Researcher: The site on PqqD, the peptide chaperone of pyrroloquinoline quinone biosynthesis from Alphaproteobacteria, offers a strand edge amid hydrophobic and charged side chains. How can a binder satisfy that backbone and cover the greasy surface while accommodating the charges?

The target is: MRPEIAAGSVPRLPRHVKLRHDKARDRWLILVPERVLVPDDTAVAVLSRVDGTRSVQEIAEDLAQTYQAPVDVILKDSVALLQDLADKGFLAVTEANHA

The starting minibinder, of 83 residues, is: QFFKGEYRLKPFLDENGNPLSADELEKMELLDMRVVLIDENGNEEIYDAKDYEDDEDVMKYFKLNIILYKRRLRRLERRRRRR

The two are predicted to dock like this:
Amino acid sequence: MRPEIAAGSVPRLPRHVKLRHDKARDRWLILVPERVLVPDDTAVAVLSRVDGTRSVQEIAEDLAQTYQAPVDVILKDSVALLQDLADKGFLAVTEANHA
Amino acid sequence: QFFKGEYRLKPFLDENGNPLSADELEKMELLDMRVVLIDENGNEEIYDAKDYEDDEDVMKYFKLNIILYKRRLRRLERRRRRR
């Protein structure tokens, strides 16, 4: 399942994908079938805001305010990250992309 | 670009570090197992399942991966018997 991710997409983590903090090693993990991914800080910031209710645009606006950074840069990076996960089957879109 | 690392799950191990067969995985309690993660450079990290007893998400994750790993072992076993 590989949706196209755009600013208006509403991303969610599928049931088989979990972002969680591993206190023993003090790092974040993305738990997927047969693999564990270790995200960088940018990926954690974006993915922690993925909730199935906010669009990528809304997530980027939240991040831009939090980190005092240009929203267009954050949006581009967020779309790229989420598209990469979607291509791997680790991200879903709650509402279909609208034309 | 967005990831510092990626690990694959190695075979599930008993308390003594021995790999579990598909039959043993079916019989053994998850809390008595160890899970091995291997990064792309071959470095291993060992997780004792009992340390995560109260973490529902990790426990579900381990259970899913036991099912997937058991299916792989059964598939490999059938191929070897045909040869």
């Amino acid at each position: 399942m590989r949706p196209e991710i755009a600013a208006g997409s509403v991303p969610r983590l599928p049931r088989h994908v979990k972002l969680r903090h591993d206190k023993a090693r003090d790092r974040w993990l993305i738990l997927v079938p047969e693999r564990v991914l270790v995200p960088d800080d940018t990926a954690v910031a974006v993915l922690s805001r993925v909730d199935g209710t906010r669009s990528v645009q809304e997530i980027a606006e939240d991040l831009a305010q939090t980190y005092q950074a240009p929203v267009d840069v954050i949006l581009k990076d967020s779309v790229a990250l989420l598209q990469d996960l979607a291509d791997k089957g680790f991200l879903a879109v709650t509402e279909a992309n609208h034309a | 670009q967005f990831f510092k690392g990626e690990y694959r799950l190695k075979p599930f191990l008993d308390e003594n570090g021995n790999p579990l067969s598909a039959d043993e995985l079916e019989k053994m309690e998850l809390l008595d197992m160890r899970v091995v993660l291997i990064d792309e450079n071959g470095n291993e990290e060992i997780y004792d399942a009992k340390d995560y007893e109260d973490d529902e998400d990790v426990m579900k994750y381990f259970k899913l991966n036991i099912i997937l790993y058991k299916r792989r072992l059964r598939r490999l076993e059938r191929r070897r018997r045909r040869r």

Modeller: Every structure and outcome here is computed, and none comes from measurement. The binder's first strand pairs with the target's edge, and its second helix lies alongside. Each trial is compared with the reference, the best design so far.

Researcher: What does Y7S/Y61H do?

Modeller: The pair is predicted to weaken binding. Binder Y7 pairs with target V36 and touches V38, while binder Y61 meets target L31, V32 and V36. Smaller side chains may cover these poorly, but the variant cannot be placed reliably, and neither change can be singled out.

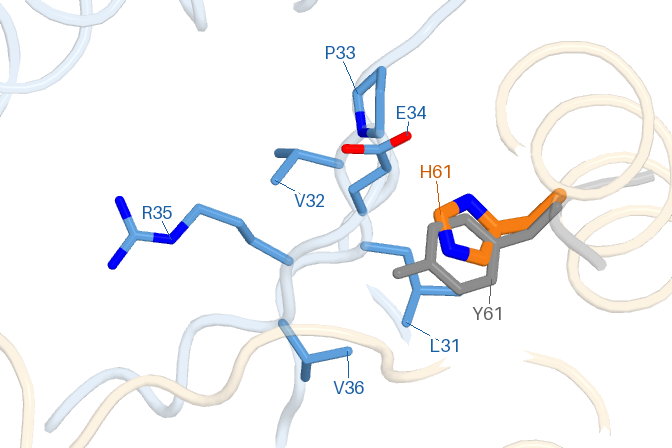
Y61H, with the old side chain gray, the new one orange, and target residues including L31, V32 and V36 blue. These views use one predicted model apiece and draw its polar contacts as dashes; the description keeps to bonds found in a majority of the models.

Researcher: And L9Y/L64G?

Modeller: This is predicted to impair binding. Binder L9 lies against target E34 and R35, whereas binder L64 has no steady contact. Tyrosine might crowd the strand, or glycine loosen the helix, but the new pose is uncertain.

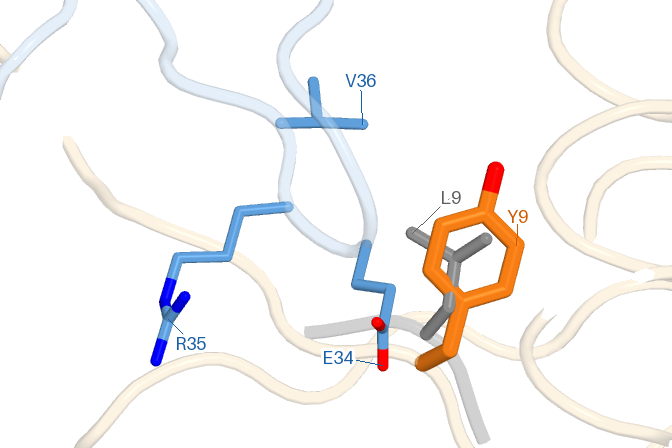
L9Y beside target E34, R35 and V36.

Researcher: What about G5A/E6I, in the first strand?

Modeller: Together they are predicted to strengthen binding, and both enter the reference. Alanine keeps the backbone hydrogen bond to target V38 and adds packing there. Isoleucine gives up the salt bridge to target R35 but stays against target L37. Nonpolar cover seems to suit this stretch, though either change could be responsible.

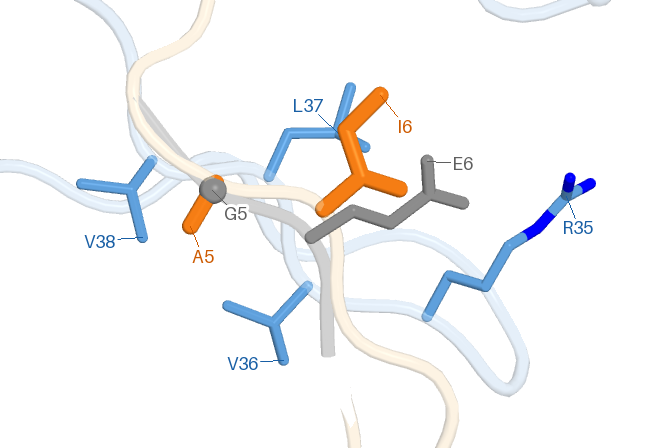
G5A/E6I along target R35, V36, L37 and V38.

Researcher: Does E56P, in the second helix, matter?

Modeller: Predicted binding is about the same, so the reference keeps E56. Neither residue makes lasting contact with the target.

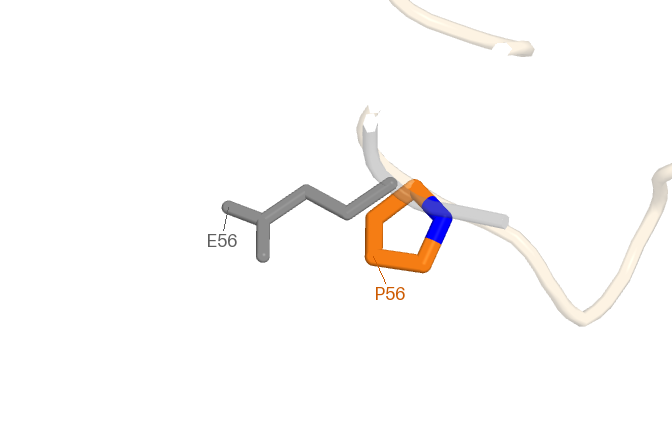
E56P, with no target residue near enough to draw.

Researcher: How does F2N fare?

Modeller: It is predicted to destabilize the complex. In the binder's opening loop, F2 rests on target helix residues A80 and L81. Asparagine keeps the backbone bond to target D40 and the L81 contact but loses A80, suggesting that a small polar group covers this patch poorly.

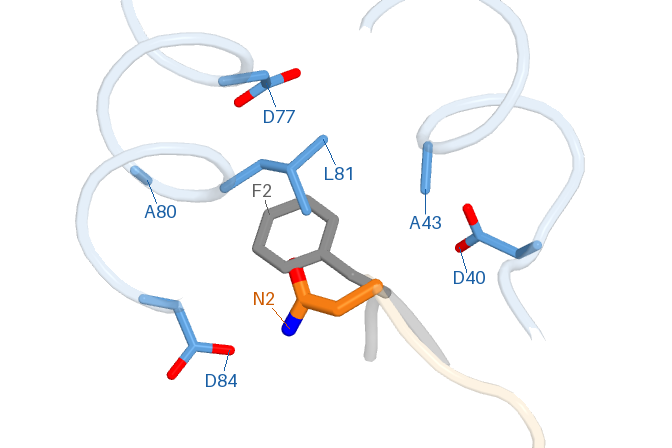
F2N near target D40, A80 and L81.

Researcher: What happens with Y61H alone?

Modeller: It is predicted to leave binding essentially unchanged, and is not kept. Histidine retains contact with target L31 and hydrogen bonds to the V32 and R35 backbone, while losing packing against V32 and V36. That points toward Y7S as the earlier problem, although the reference differs.

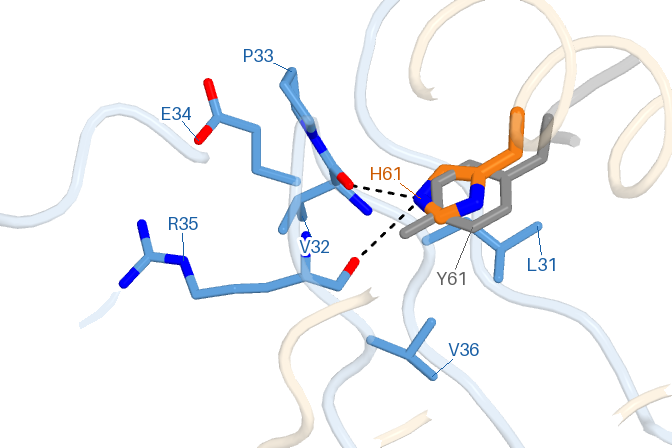
Y61H facing target L31, V32, R35 and V36.

Researcher: And Y7R?

Modeller: Arginine is predicted to weaken binding greatly. No dependable pose emerges, but trading the ring beside target V38 for a flexible, charged chain plausibly removes useful hydrophobic cover.

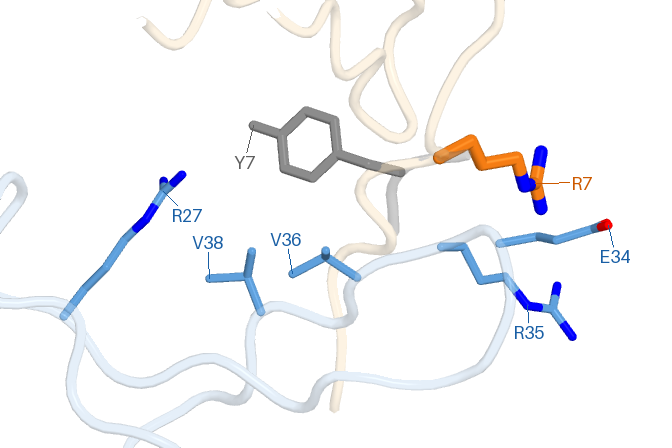
Y7R near target R27, V36 and V38.

Researcher: What does K4F do at the start of that strand?

Modeller: It is predicted to destabilize the complex severely. Binder K4 pairs with the backbone of target V38 and lies against V38 and D40. A rigid ring may fit badly here, though the variant's contacts remain unresolved.

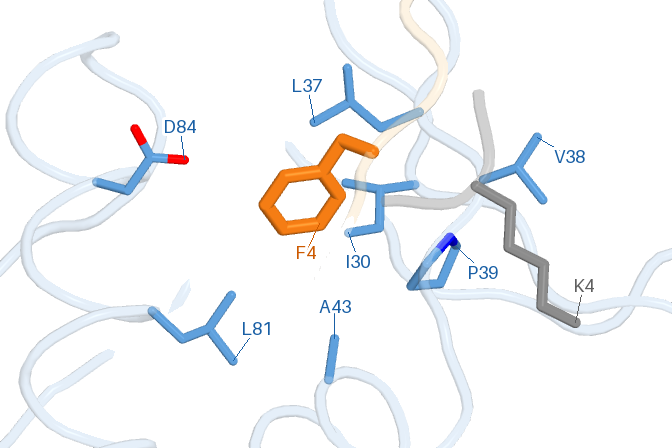
K4F, laid onto the earlier design's pose, near target L37, V38 and P39.

Researcher: How about F2R?

Modeller: This change is predicted to impair binding sharply. The variant's placement is uncertain, but a charged group seems a poor substitute for a ring over nonpolar target A80 and L81.

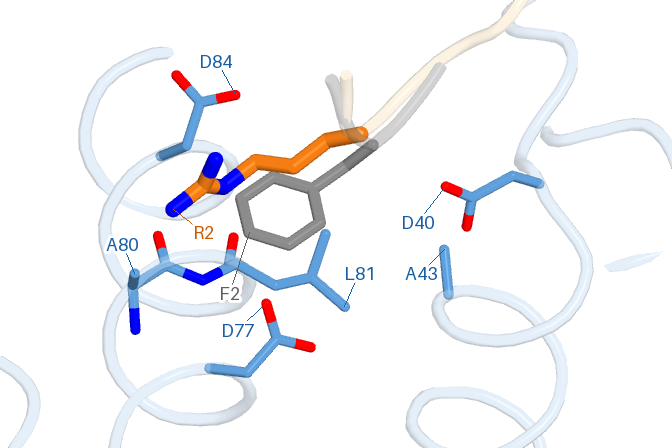
F2R beside target D40, A80 and L81.

Researcher: And K4L?

Modeller: Leucine is predicted to weaken binding. It touches target P39, but lysine's contacts with V38 and D40 disappear, including the backbone bond. Both hydrophobic replacements may disturb how the strand sits.

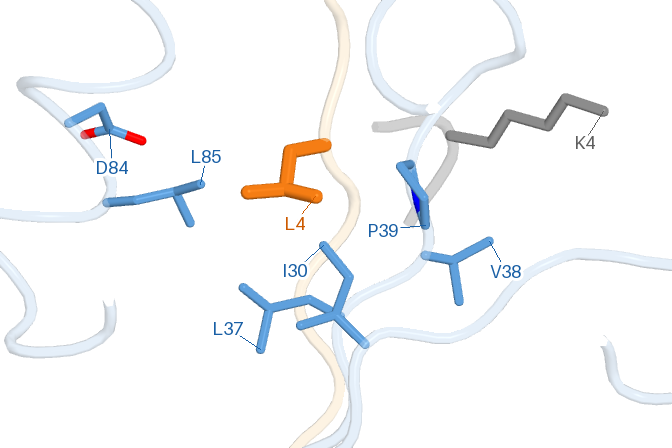
K4L, with the old binder laid onto the new pose, near target V38 and P39.

Researcher: What comes of removing a hydroxyl with Y7F?

Modeller: That is predicted to improve binding, and F7 is carried forward. The backbone bond to target V36 and the V38 contact persist, while binder L68 loses touch with target E34. These contacts do not explain the gain, though a purely nonpolar ring may suit the valine better.

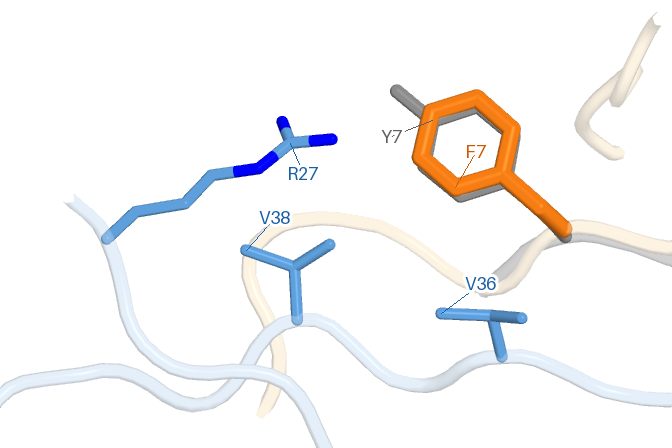
Y7F beside target R27, V36 and V38.

Researcher: What about N65S, in the second helix?

Modeller: It is predicted to destabilize the complex. Asparagine hydrogen-bonds to the backbone of target E34, whereas serine, probably too short, holds no steady contact. New contacts from binder F3 to target V38 and binder L9 to target E34 apparently do not compensate.

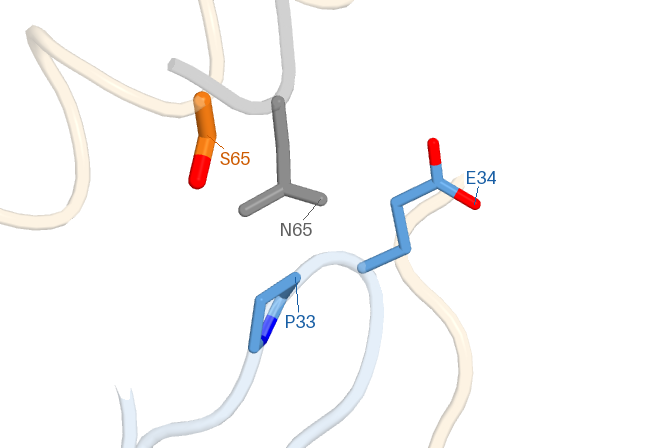
N65S near target P33 and E34.

Researcher: And F2M?

Modeller: Methionine is predicted to weaken binding substantially. It keeps the backbone bond to target D40 and still meets A80 and L81, so the contacts offer no explanation. The patch may need a broad, flat ring as well as hydrophobicity.

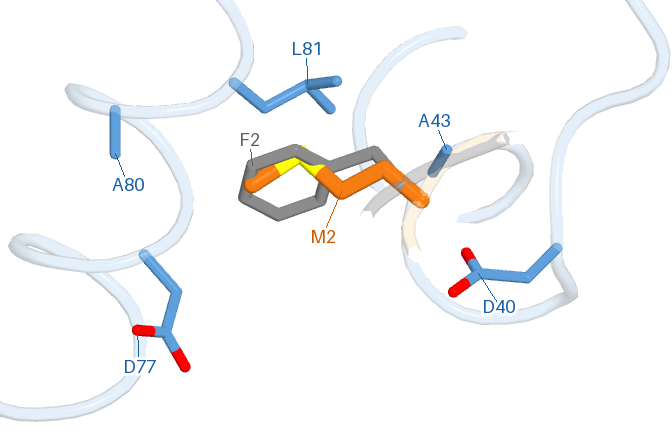
F2M against target D40, A80 and L81.

Researcher: Next door, what does F3M do?

Modeller: It is predicted to impair binding. Both side chains touch target L37 and P39, but methionine exchanges target L85 for I30. Reaching the target's helix may matter more than the contacts gained, which also include binder K4 with target P39 and binder L9 with target E34.

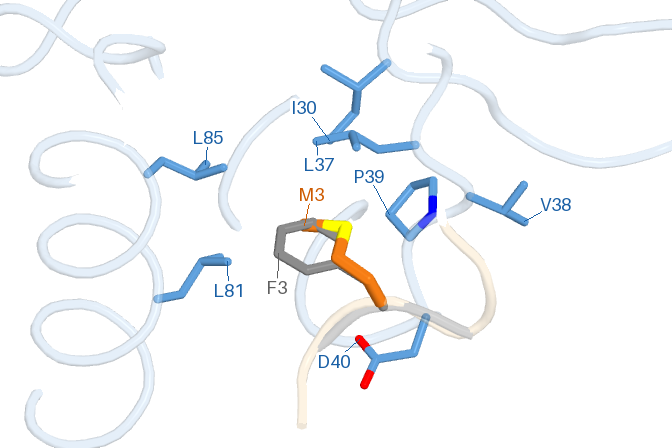
F3M among target I30, L37, P39 and L85.

Researcher: How does Y61W turn out?

Modeller: Tryptophan is predicted to stabilize the complex and joins the reference. It still covers target L31 and V36, and hydrogen-bonds to the backbone of V32 in place of R35. Binder L9 gains backbone pairing and packing with target E34, and binder Y47 reaches target L29. The larger ring may seat the whole interface better.

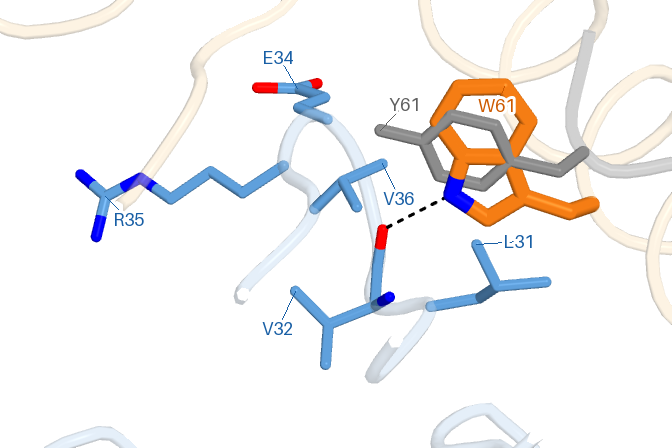
Y61W facing target L31, V32, R35 and V36.

Researcher: And L37V, in the binder's second strand?

Modeller: It is predicted to strengthen binding, so it is kept. Leucine rests against target V36, which valine only grazes. Reduced contact does not explain the gain; valine's preference for strands, or extra room for binder W61, might.

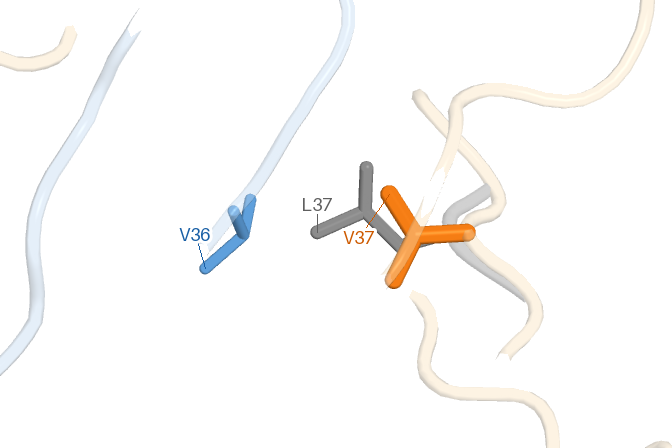
Binder L37V beside target V36.

Researcher: What does the reversal W61Y do now?

Modeller: It is predicted to impair binding greatly, so W61 stays. Tyrosine adds packing with target V32 and a hydrogen bond to the R35 backbone, and binder L9 also meets R35. However, binder D57 loses its packing and salt bridge with target K18. The penalty seems larger than tryptophan's earlier gain, so the bigger ring may matter more once binder position 37 is smaller.

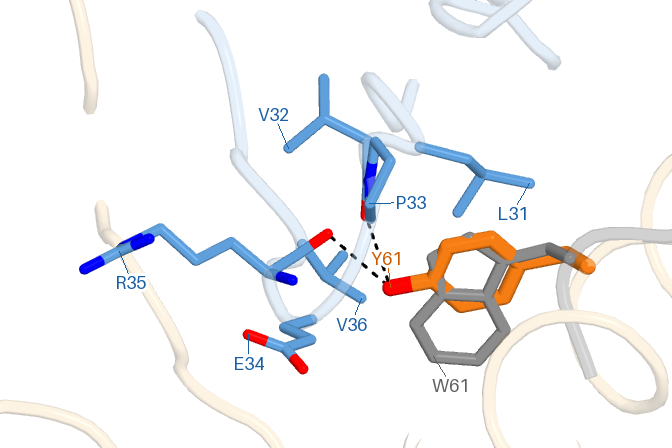
W61Y near target L31, V32, R35 and V36.

Researcher: And D57A?

Modeller: Predicted binding holds about level, and the reference keeps D57. Alanine still touches target K18 and R20 but cannot form the K18 salt bridge. Binder W61 gains packing with target V32, while binder Y52 loses a hydrogen bond to target R25. The bridge therefore seems dispensable, and an unlikely explanation for W61Y.

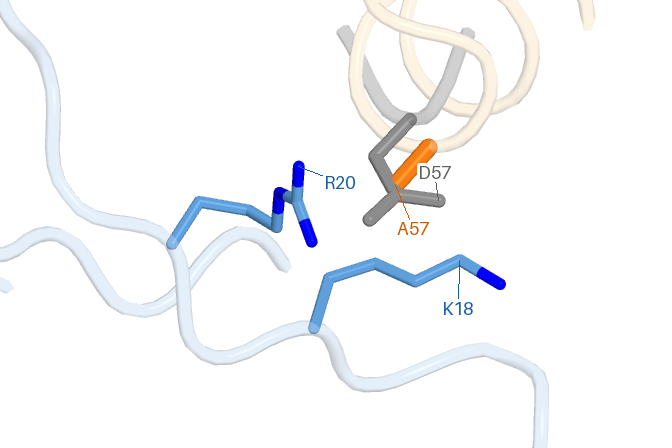
D57A beside target K18 and R20.

Researcher: Which design is best overall?

Modeller: The one carrying G5A/E6I/Y7F/L37V/Y61W. Together these changes are predicted to strengthen binding greatly over the start, with a confidently modelled interface.

Its sequence is: QFFKAIFRLKPFLDENGNPLSADELEKMELLDMRVVVIDENGNEEIYDAKDYEDDEDVMKWFKLNIILYKRRLRRLERRRRRR

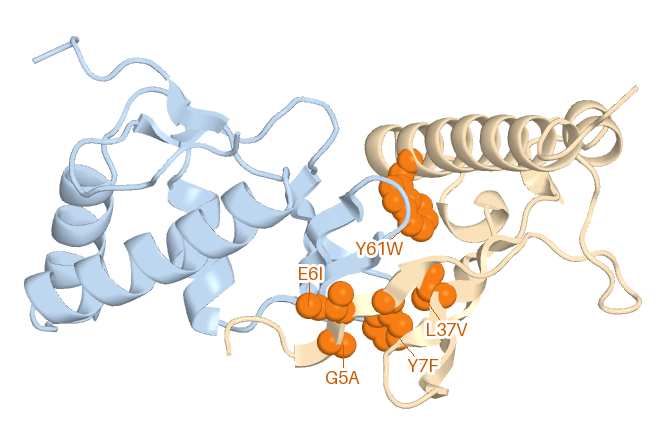
The final complex, with the target pale blue, the binder pale orange, and side chains that differ from the start as orange spheres.

Researcher: So what does this target want from a binder?

Modeller: The predictions favor a strand paired with the backbone of target E34, V36 and V38, carrying lysine at binder position 4, alanine and isoleucine together at 5 and 6, and phenylalanine at 7. Phenylalanines at 2 and 3 cover the target helix at A80, L81 and L85. They also favor tryptophan at binder position 61 over target L31 and V36, accompanied by valine at binder position 37, and asparagine at 65 to reach the target's backbone.

Salt bridges surround this core, but the one from binder D57 appears optional, and those from binder E45, D55 and R72 are untested. The changes to avoid are those predicted to weaken binding: replacing the rings at 2, 3 or 7 with polar or flexible chains, putting a bulky hydrophobe at 4, shortening 65, or returning to tyrosine at 61 once 37 is valine.